User: How does this starting nanobody sit on its target, a FeoA domain-containing protein from Proteinivoraceae?

Target sequence: MFLSDCKRGDKVEIVDITDNWGRTVVIPFGIVKGSKVICQAVIPNGPVVIKKGQGTIALGYPLASKILVKRRWG

Starting nanobody: QVQLQESGGGLVQAGGSLRLSCAASGRTFSDSWLGWYRQAPGKERELVATILSNGMTYYADSVRGRFTIARDNAKNTVYLQMNSLNPEDTAVYYCNAGLQRGLIIVIDGYWGQGTQVTVSS

In silico complex, binder last:
């Protein structure tokens, strides 16, 4: 599923970022393949807010809709 | 809205140096992450270097040791010092920025118009 499809409270792992600009722009903030994040807020067709560690990151829909994720337990 | 203006591009011989500047209007950089990206003809835009609001830096492997990113918040300017240039560094270089305040990061980006760097052998 894409990150834009997640729901509040979903624990997900980044599988791929399918856009080259998106892949590179998020690297400095620790968002890469294998990153584990929690979806905190999802606005339909709008921004996705994720928590990674102590940090909070707001991602615009065009970027969030190109980030592939999988649900994780544990 | 923030407008970004790149400058400092041009034609340079292989082994030479250039210093790119990215200046902002309408907002201070003190609460921003800033980055340089480049796009060669027929290729995707790629990361070159990023500097975070706390001063941490990130470099692409292809430029590590040759390029240095620095910020001057008093002048609302980010610099990219490019040394030991080779023809593969030929590209349009773009400046990019976004909000970074405390533990909150926004990635919706502010982009400059680009500056051409051409390295001849």
């Amino acid at each position: 599923m894409f990150l834009s499809d997640c729901k509040r409270g979903d624990k997900v792992e980044i599988v791929d970022i399918t856009d080259n600009w998106g892949r590179t722009v998020v690297i400095p903030f620790g968002i890469v393949k294998g990153s584990k994040v929690i979806c905190q807020a999802v606005i339909p067709n709008g921004p996705v807010v994720i928590k990674k560690g102590q940090g909070t990151i707001a991602l615009g829909y065009p970027l969030a809709s190109k980030i592939l994720v999988k649900r994780r337990w544990g | 809205q923030v407008q970004l203006q790149e400058s400092g591009g041009g034609l340079v011989q292989a082994g030479g140096s250039l210093r790119l500047s990215c200046a902002a209007s309408g907002r201070t950089f003190s609460d921003s992450w800033l980055g340089w990206y480049r796009q060669a003809p027929g290729k995707e835009r790629e990361l070159v270097a990023t500097i975070l609001s706390n001063g941490m830096t990130y470099y692409a492997d292809s430029v590590r040791g040759r390029f240095t990113i620095a910020r001057d918040n008093a002048k609302n300017t980010v610099y990219l010092q490019m040394n030991s240039l080779n023809p593969e560094d030929t590209a349009v270089y773009y400046c990019n920025a976004g909000l970074q305040r405390g533990l909150i990061i926004v990635i919706d980006g502010y982009w400059g118009q680009g500056t051409q760097v051409t390295v001849s052998s």

Advisor: It has no reliably modelled position on the target. All structures and binding outcomes here are computed predictions, not measurements. Residues are numbered sequentially along each chain, not by an antibody scheme. Each round mutates the incumbent, the best binder so far, and is compared with it.

User: Does p.Gln100Phe + p.Ile107Leu hurt the binder's binding?

Advisor: Yes, it hurts predicted binding. In the binder's CDR3, a polar amide becomes aromatic and an isoleucine becomes its isomer. Neither design docks convincingly, so there are no trustworthy contacts to explain the drop.

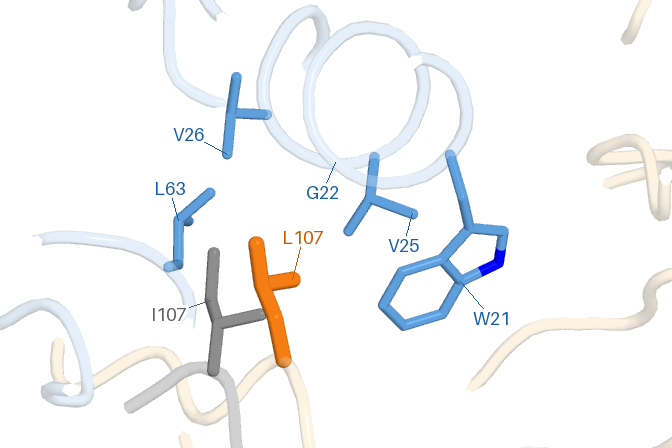
Close-up of p.Ile107Leu, old binder overlaid on the new pose, with the old side chain gray, the new one orange, and target Trp21, Val25 and Leu63 among the residues in blue. Throughout, dashed lines are the polar contacts of just the one model drawn; the description keeps to bonds found in a majority of the models.

User: So if I introduce p.Thr50Ile + p.Val106Asp, does binding go down?

Advisor: Yes, it is predicted to drop. CDR2 loses a hydroxyl and CDR3 gains a negative charge, but the binder's placement remains uncertain and neither mutation can be singled out.

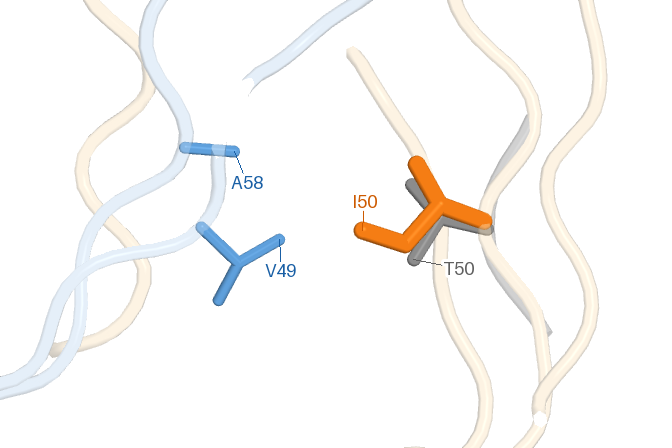
Close-up of p.Thr50Ile near target Val49 and Ala58, old binder overlaid on the new pose.

User: Is p.Tyr58Asp + p.Ile107Ala something I'd regret ordering, binding-wise?

Advisor: Probably; modelled binding gets worse. An acid replaces a CDR2 ring and a CDR3 side chain shrinks to a methyl, with no dependable interface before or after.

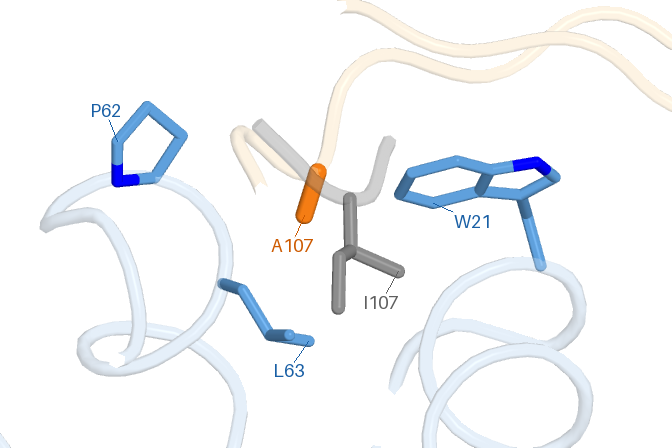
Close-up of p.Ile107Ala near target Trp21, Pro62 and Leu63, old binder overlaid on the new pose.

User: Does p.Leu103Ile + p.Ile105Arg hurt binding?

Advisor: Yes, the prediction is worse. This adds branching near the backbone and a long, positive side chain to a greasy stretch of CDR3. The pose stays unresolved, and so does the cause.

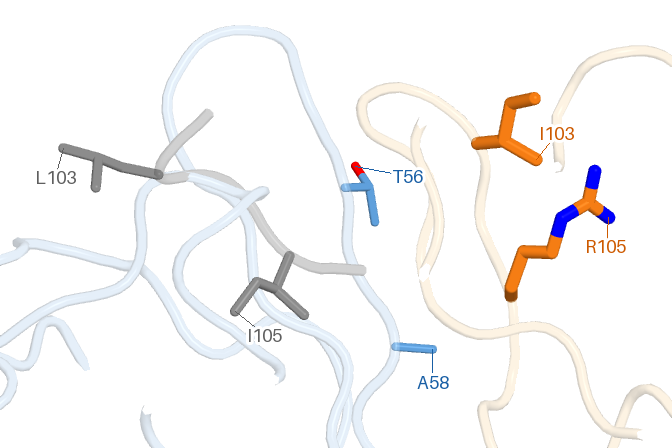
Close-up of p.Leu103Ile + p.Ile105Arg near target Thr56 and Ala58, old binder overlaid on the new pose.

User: If I introduce p.Leu103Asp + p.Ile107Ala, does binding go down?

Advisor: Yes, computed binding drops. CDR3 exchanges two large hydrophobic side chains for an acid and a methyl, and the binder still finds no definite site.

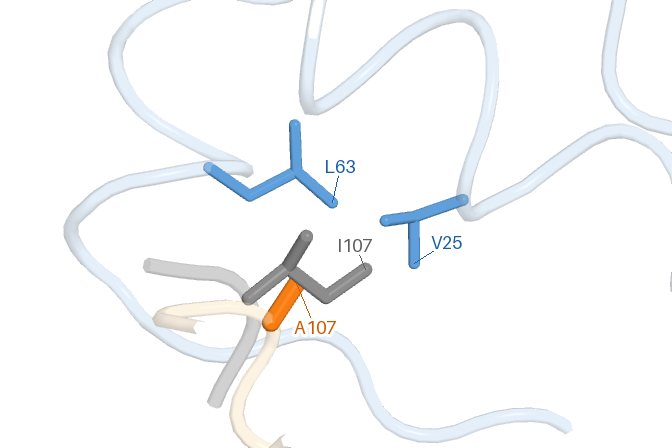
Close-up of p.Ile107Ala near target Val25 and Leu63, old binder overlaid on the new pose.

User: Would I regret ordering p.Leu52Val + p.Ile105Ala?

Advisor: Probably; binding is expected to worsen. Both mutations trim hydrophobic side chains, in CDR2 and CDR3 respectively. That leaves less surface to bury, although the docking is too uncertain to confirm this as the reason.

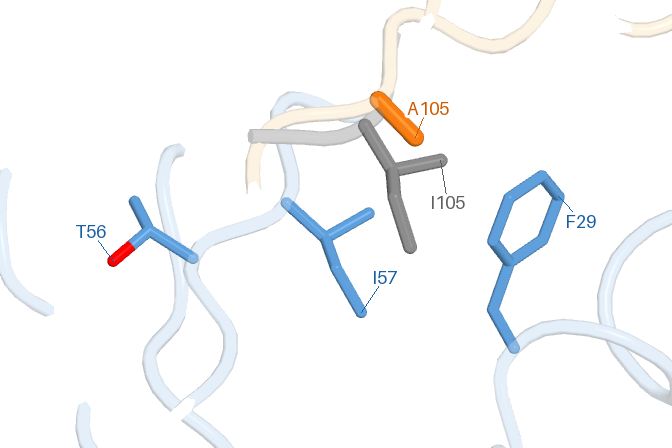
Close-up of p.Ile105Ala with target Phe29, Thr56 and Ile57.

User: Does p.Leu103Pro + p.Ile107Phe hurt binding?

Advisor: Yes, it hurts in the model. Proline restricts the CDR3 backbone and removes an amide hydrogen, while phenylalanine adds bulk. No credible binding arrangement emerges.

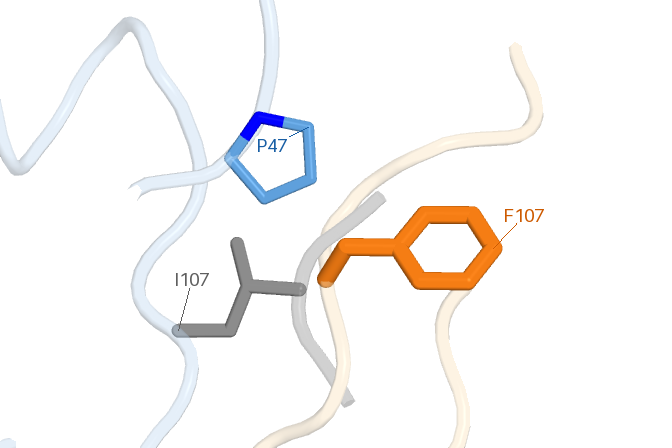
Close-up of p.Ile107Phe near target Pro47, old binder overlaid on the new pose.

User: So with p.Leu103Ala + p.Ile107Gly, does binding go down?

Advisor: Yes, predicted binding falls. CDR3 becomes less bulky and probably more flexible, and its place on the target remains undefined.

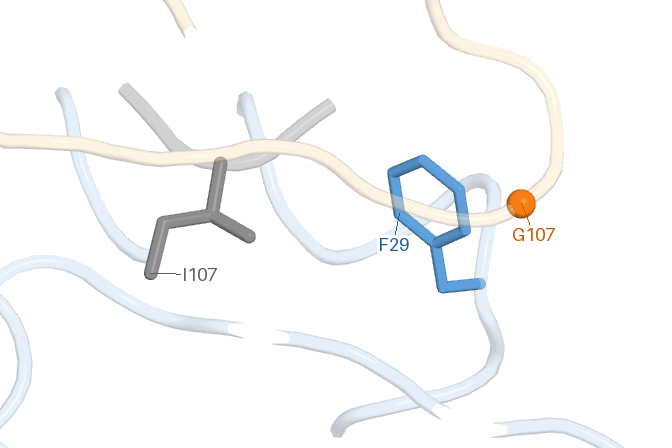
Close-up of p.Ile107Gly near target Phe29, old binder overlaid on the new pose.

User: Is p.Trp33Tyr something I'd regret ordering?

Advisor: Probably; it is predicted to bind worse. This lone mutation puts a smaller aromatic in CDR1. The decline belongs to it, but without a settled pose I can't point to a lost contact.

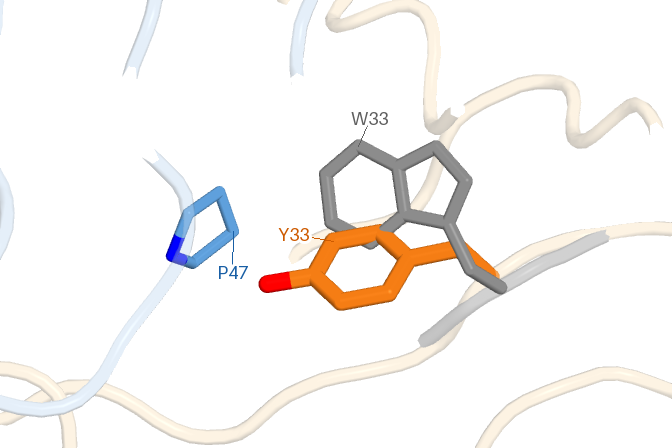
Close-up of p.Trp33Tyr near target Pro47, old binder overlaid on the new pose.

User: Does p.Ile107Pro hurt binding?

Advisor: Yes, modelled binding suffers. Proline cannot donate a backbone hydrogen bond, which might matter in CDR3, but neither pose is reliable enough to tell. The starting design remains the incumbent.

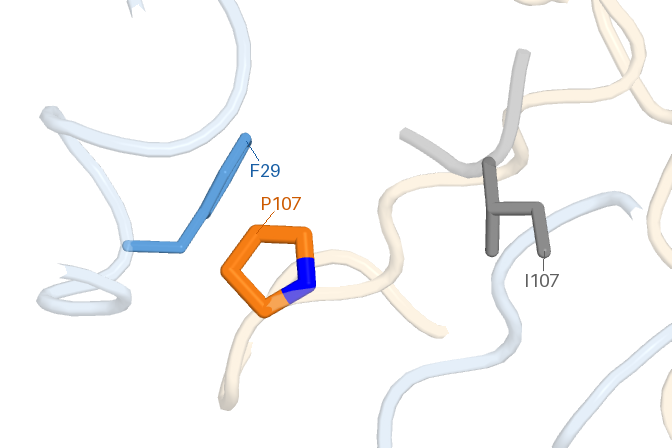
Close-up of p.Ile107Pro near target Phe29, old binder overlaid on the new pose.

User: If I introduce p.Leu103Lys + p.Ile104Met, does binding go down?

Advisor: No, predicted binding goes up, and the pair is carried forward. The previously unplaced CDR3 now has a defined position along a target strand. Binder Lys103 rests against target Gln54, in the adjoining loop, and forms a backbone-to-backbone hydrogen bond with target Thr56. Binder Met104 only grazes target Thr56 and Ala58.

Lysine's long chain and charged tip plausibly suit that polar spot, and methionine is more flexible than isoleucine. They arrive together, so neither gets sole credit.

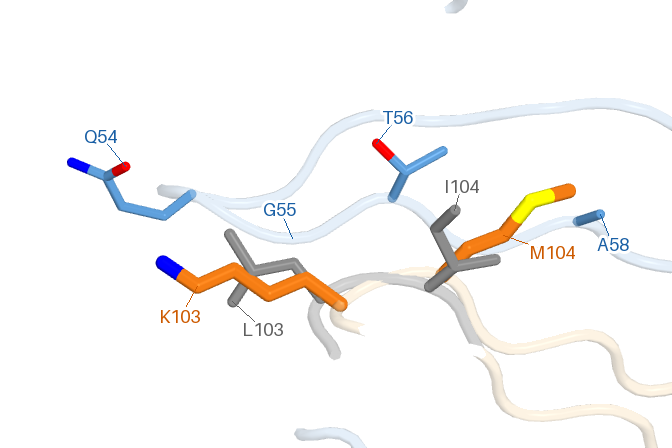
Close-up of p.Leu103Lys + p.Ile104Met with target Gln54, Gly55, Thr56 and Ala58.

User: Would I regret ordering p.Leu52Phe + p.Tyr58Lys?

Advisor: No, it improves predicted binding and becomes the incumbent. Both positions are in CDR2, by a helical patch of the target. Binder Leu52 contacts target Phe29, whereas Phe52 covers both Pro28 and Phe29, probably because a broad ring fits well against those two rings. Binder Tyr58 merely brushes target Ile27, and Lys58 has no persistent partner.

Elsewhere, the backbone of binder Arg45 gains a hydrogen bond to target Thr24, binder Asn96 meets target Val25, and binder Ile107 meets target Ile57. The contacts point toward Phe52, but its effect isn't isolated.

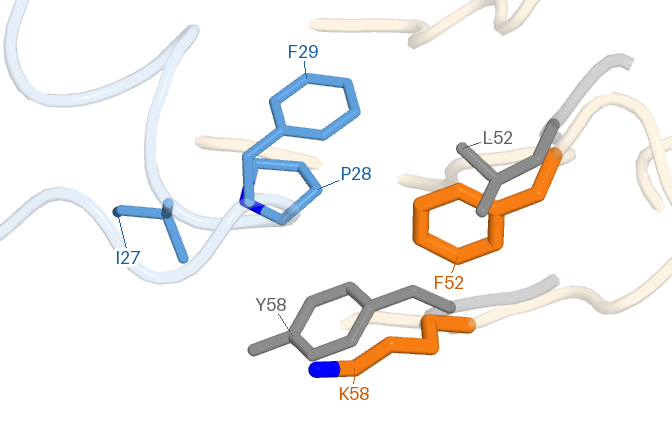
Close-up of p.Leu52Phe + p.Tyr58Lys with target Ile27, Pro28 and Phe29.

User: Does p.Trp33Leu + p.Ile105Pro hurt binding?

Advisor: Yes, predicted binding is far worse, so the incumbent stays. In the incumbent, binder Trp33 lies against target Val25 and Phe29. Binder Ile105 also presses on Phe29, while its backbone hydrogen-bonds to the backbones of target Thr56 and Ala58, like a strand joining a sheet.

The variant loses its defined pose. Leucine offers less surface than tryptophan, and proline lacks the amide hydrogen that such strand pairing needs. Either could be responsible.

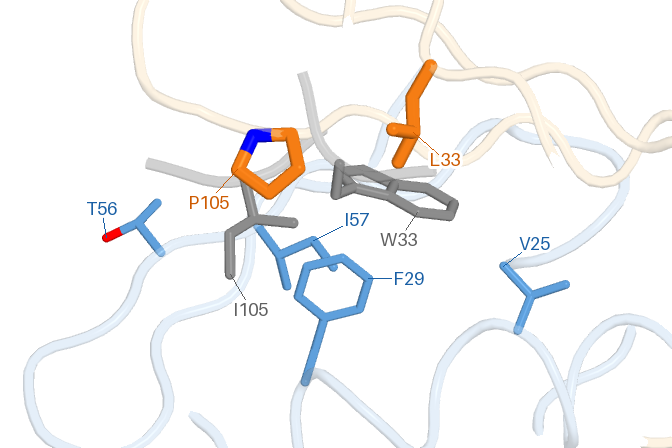
Close-up of p.Trp33Leu + p.Ile105Pro with target Val25, Phe29, Thr56 and Ile57.

User: So if I introduce p.Lys103Leu + p.Ile107Gly, does binding go down?

Advisor: Yes, it drops steeply in the prediction, and both mutations are discarded. In the incumbent, binder Lys103 holds target Gln54 and Thr56. Binder Ile107 nestles among target Val25, Phe29, Ile57, Leu59 and Leu63, with backbone hydrogen bonds to Ala58 and Gly60.

The variant no longer docks reliably. Leucine has no polar tip, and glycine has no side chain and loosens the backbone, so both ends of the paired segment may be weakened. Their shares can't be separated.

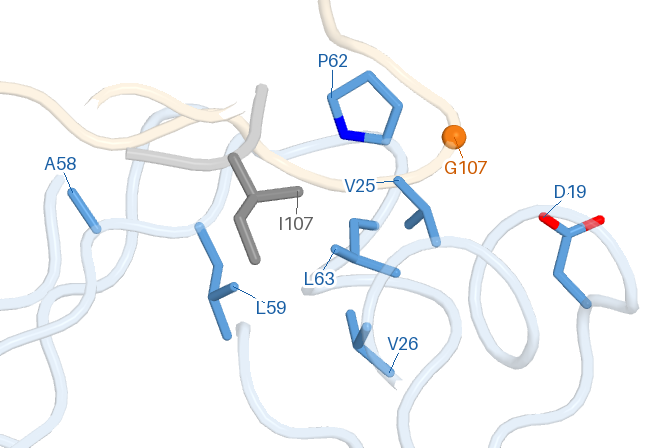
Close-up of p.Ile107Gly near target Val25, Ala58, Leu59 and Leu63, with the variant overlaid on the earlier design's pose.

User: Is p.Ile107Ala alone something I'd regret ordering?

Advisor: No, it greatly improves predicted binding and gives a new incumbent. Binder Ala107 keeps the packing against target Phe29 and Leu59 and the backbone bond to Ala58. It gives up isoleucine's contacts with target Val25, Ile57, Leu63 and Gly60, and binder Asn96 also leaves Val25. In exchange, binder Tyr37, Lys58 and Asp108 gain hydrogen bonds to the backbones of target Thr24, Pro28 and Gly60, respectively.

My inference is that isoleucine is slightly too large in this pose, and a methyl lets the wider interface settle. The benefit seems to depend on context, since the same mutation features in two worse pairs on the starting design, with different partners and no established pose.

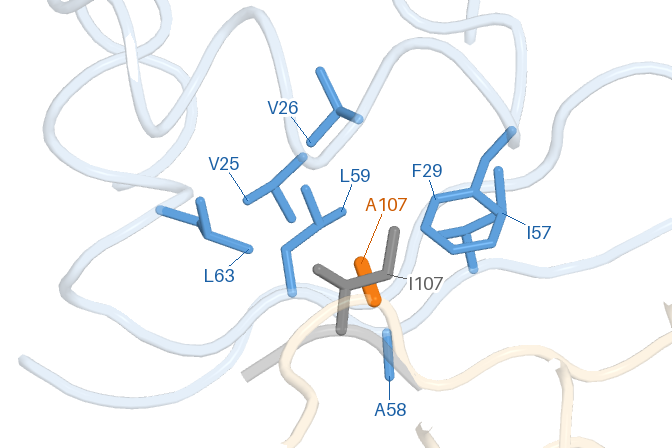
Close-up of p.Ile107Ala with target Val25, Phe29, Ile57, Ala58, Leu59 and Leu63.

User: Does p.Val106Trp hurt binding?

Advisor: No, predicted binding is essentially unchanged, so the incumbent keeps its valine. Binder Val106, in CDR3, scarcely reaches target Ala58. Trp106 lies against it, and binder Met104 gains packing on target Thr56 and Ala58. Side chains alternate along a strand, so these probably face away from the hydrophobic patch that binder residues 105 and 107 use, and the added contact brings no clear benefit.

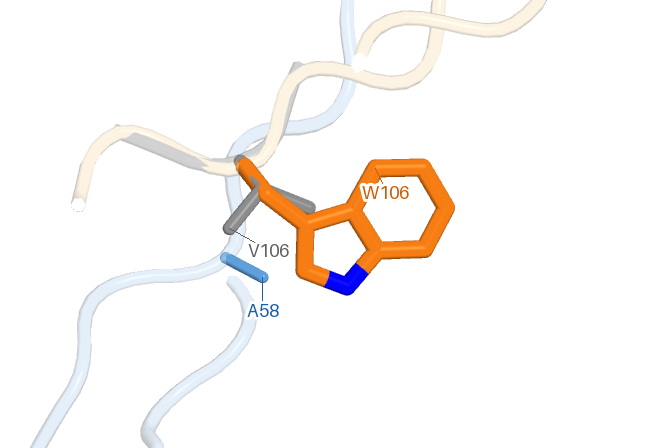
Close-up of p.Val106Trp with target Ala58.

User: Which design is best overall?

Advisor: The one carrying p.Leu52Phe + p.Tyr58Lys + p.Leu103Lys + p.Ile104Met + p.Ile107Ala. It is predicted to bind far better than the start, with a confidently modelled interface.

Its sequence is: QVQLQESGGGLVQAGGSLRLSCAASGRTFSDSWLGWYRQAPGKERELVATIFSNGMTKYADSVRGRFTIARDNAKNTVYLQMNSLNPEDTAVYYCNAGLQRGKMIVADGYWGQGTQVTVSS

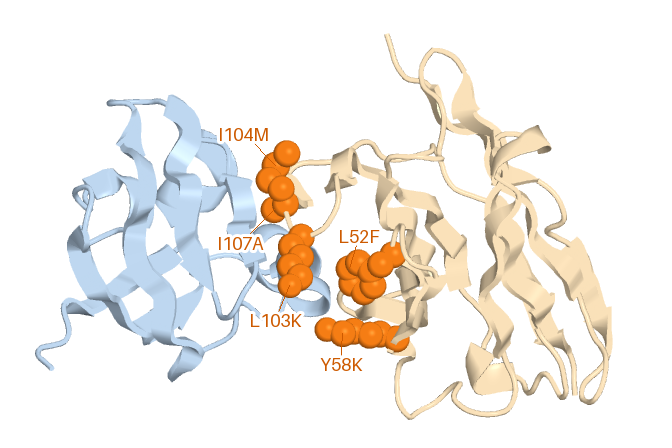
The whole final complex, with the target pale blue, the binder pale orange, and side chains that differ from the start as orange spheres.

User: What does this target want from a binder?

Advisor: The predictions favor a CDR3 that pairs backbone to backbone with target Thr56 and Ala58, through binder positions 103, 105 and 107. Position 103 appears suited to a long side chain with a polar tip, as Lys103 ends up hydrogen-bonded to target Gln54. Position 105 carries a hydrophobic isoleucine against target Phe29 and Ile57, and 107 does best with a small alanine against Phe29 and Leu59. Binder Asp108 follows, bonding to target Gly60 and touching Leu63.

They also favor covering the target's helical patch with nonpolar surface. Binder Trp33 and Phe52 supply aromatic rings at target Phe29, while binder Leu47, Thr50 and Phe52 surround target Pro28, whose backbone bonds to binder Lys58. The framework extends the interface, with Tyr37 and Arg45 at target Thr24, Glu44 at target Asn20, and Trp111 at target Trp21 and Val25, though no round tests these binder residues.

The predictions argue against proline in the pairing segment, glycine at binder position 107 and shrinking binder Trp33, though much of that evidence comes from paired mutations or uncertain poses. Extra bulk at binder position 106 offers no predicted gain.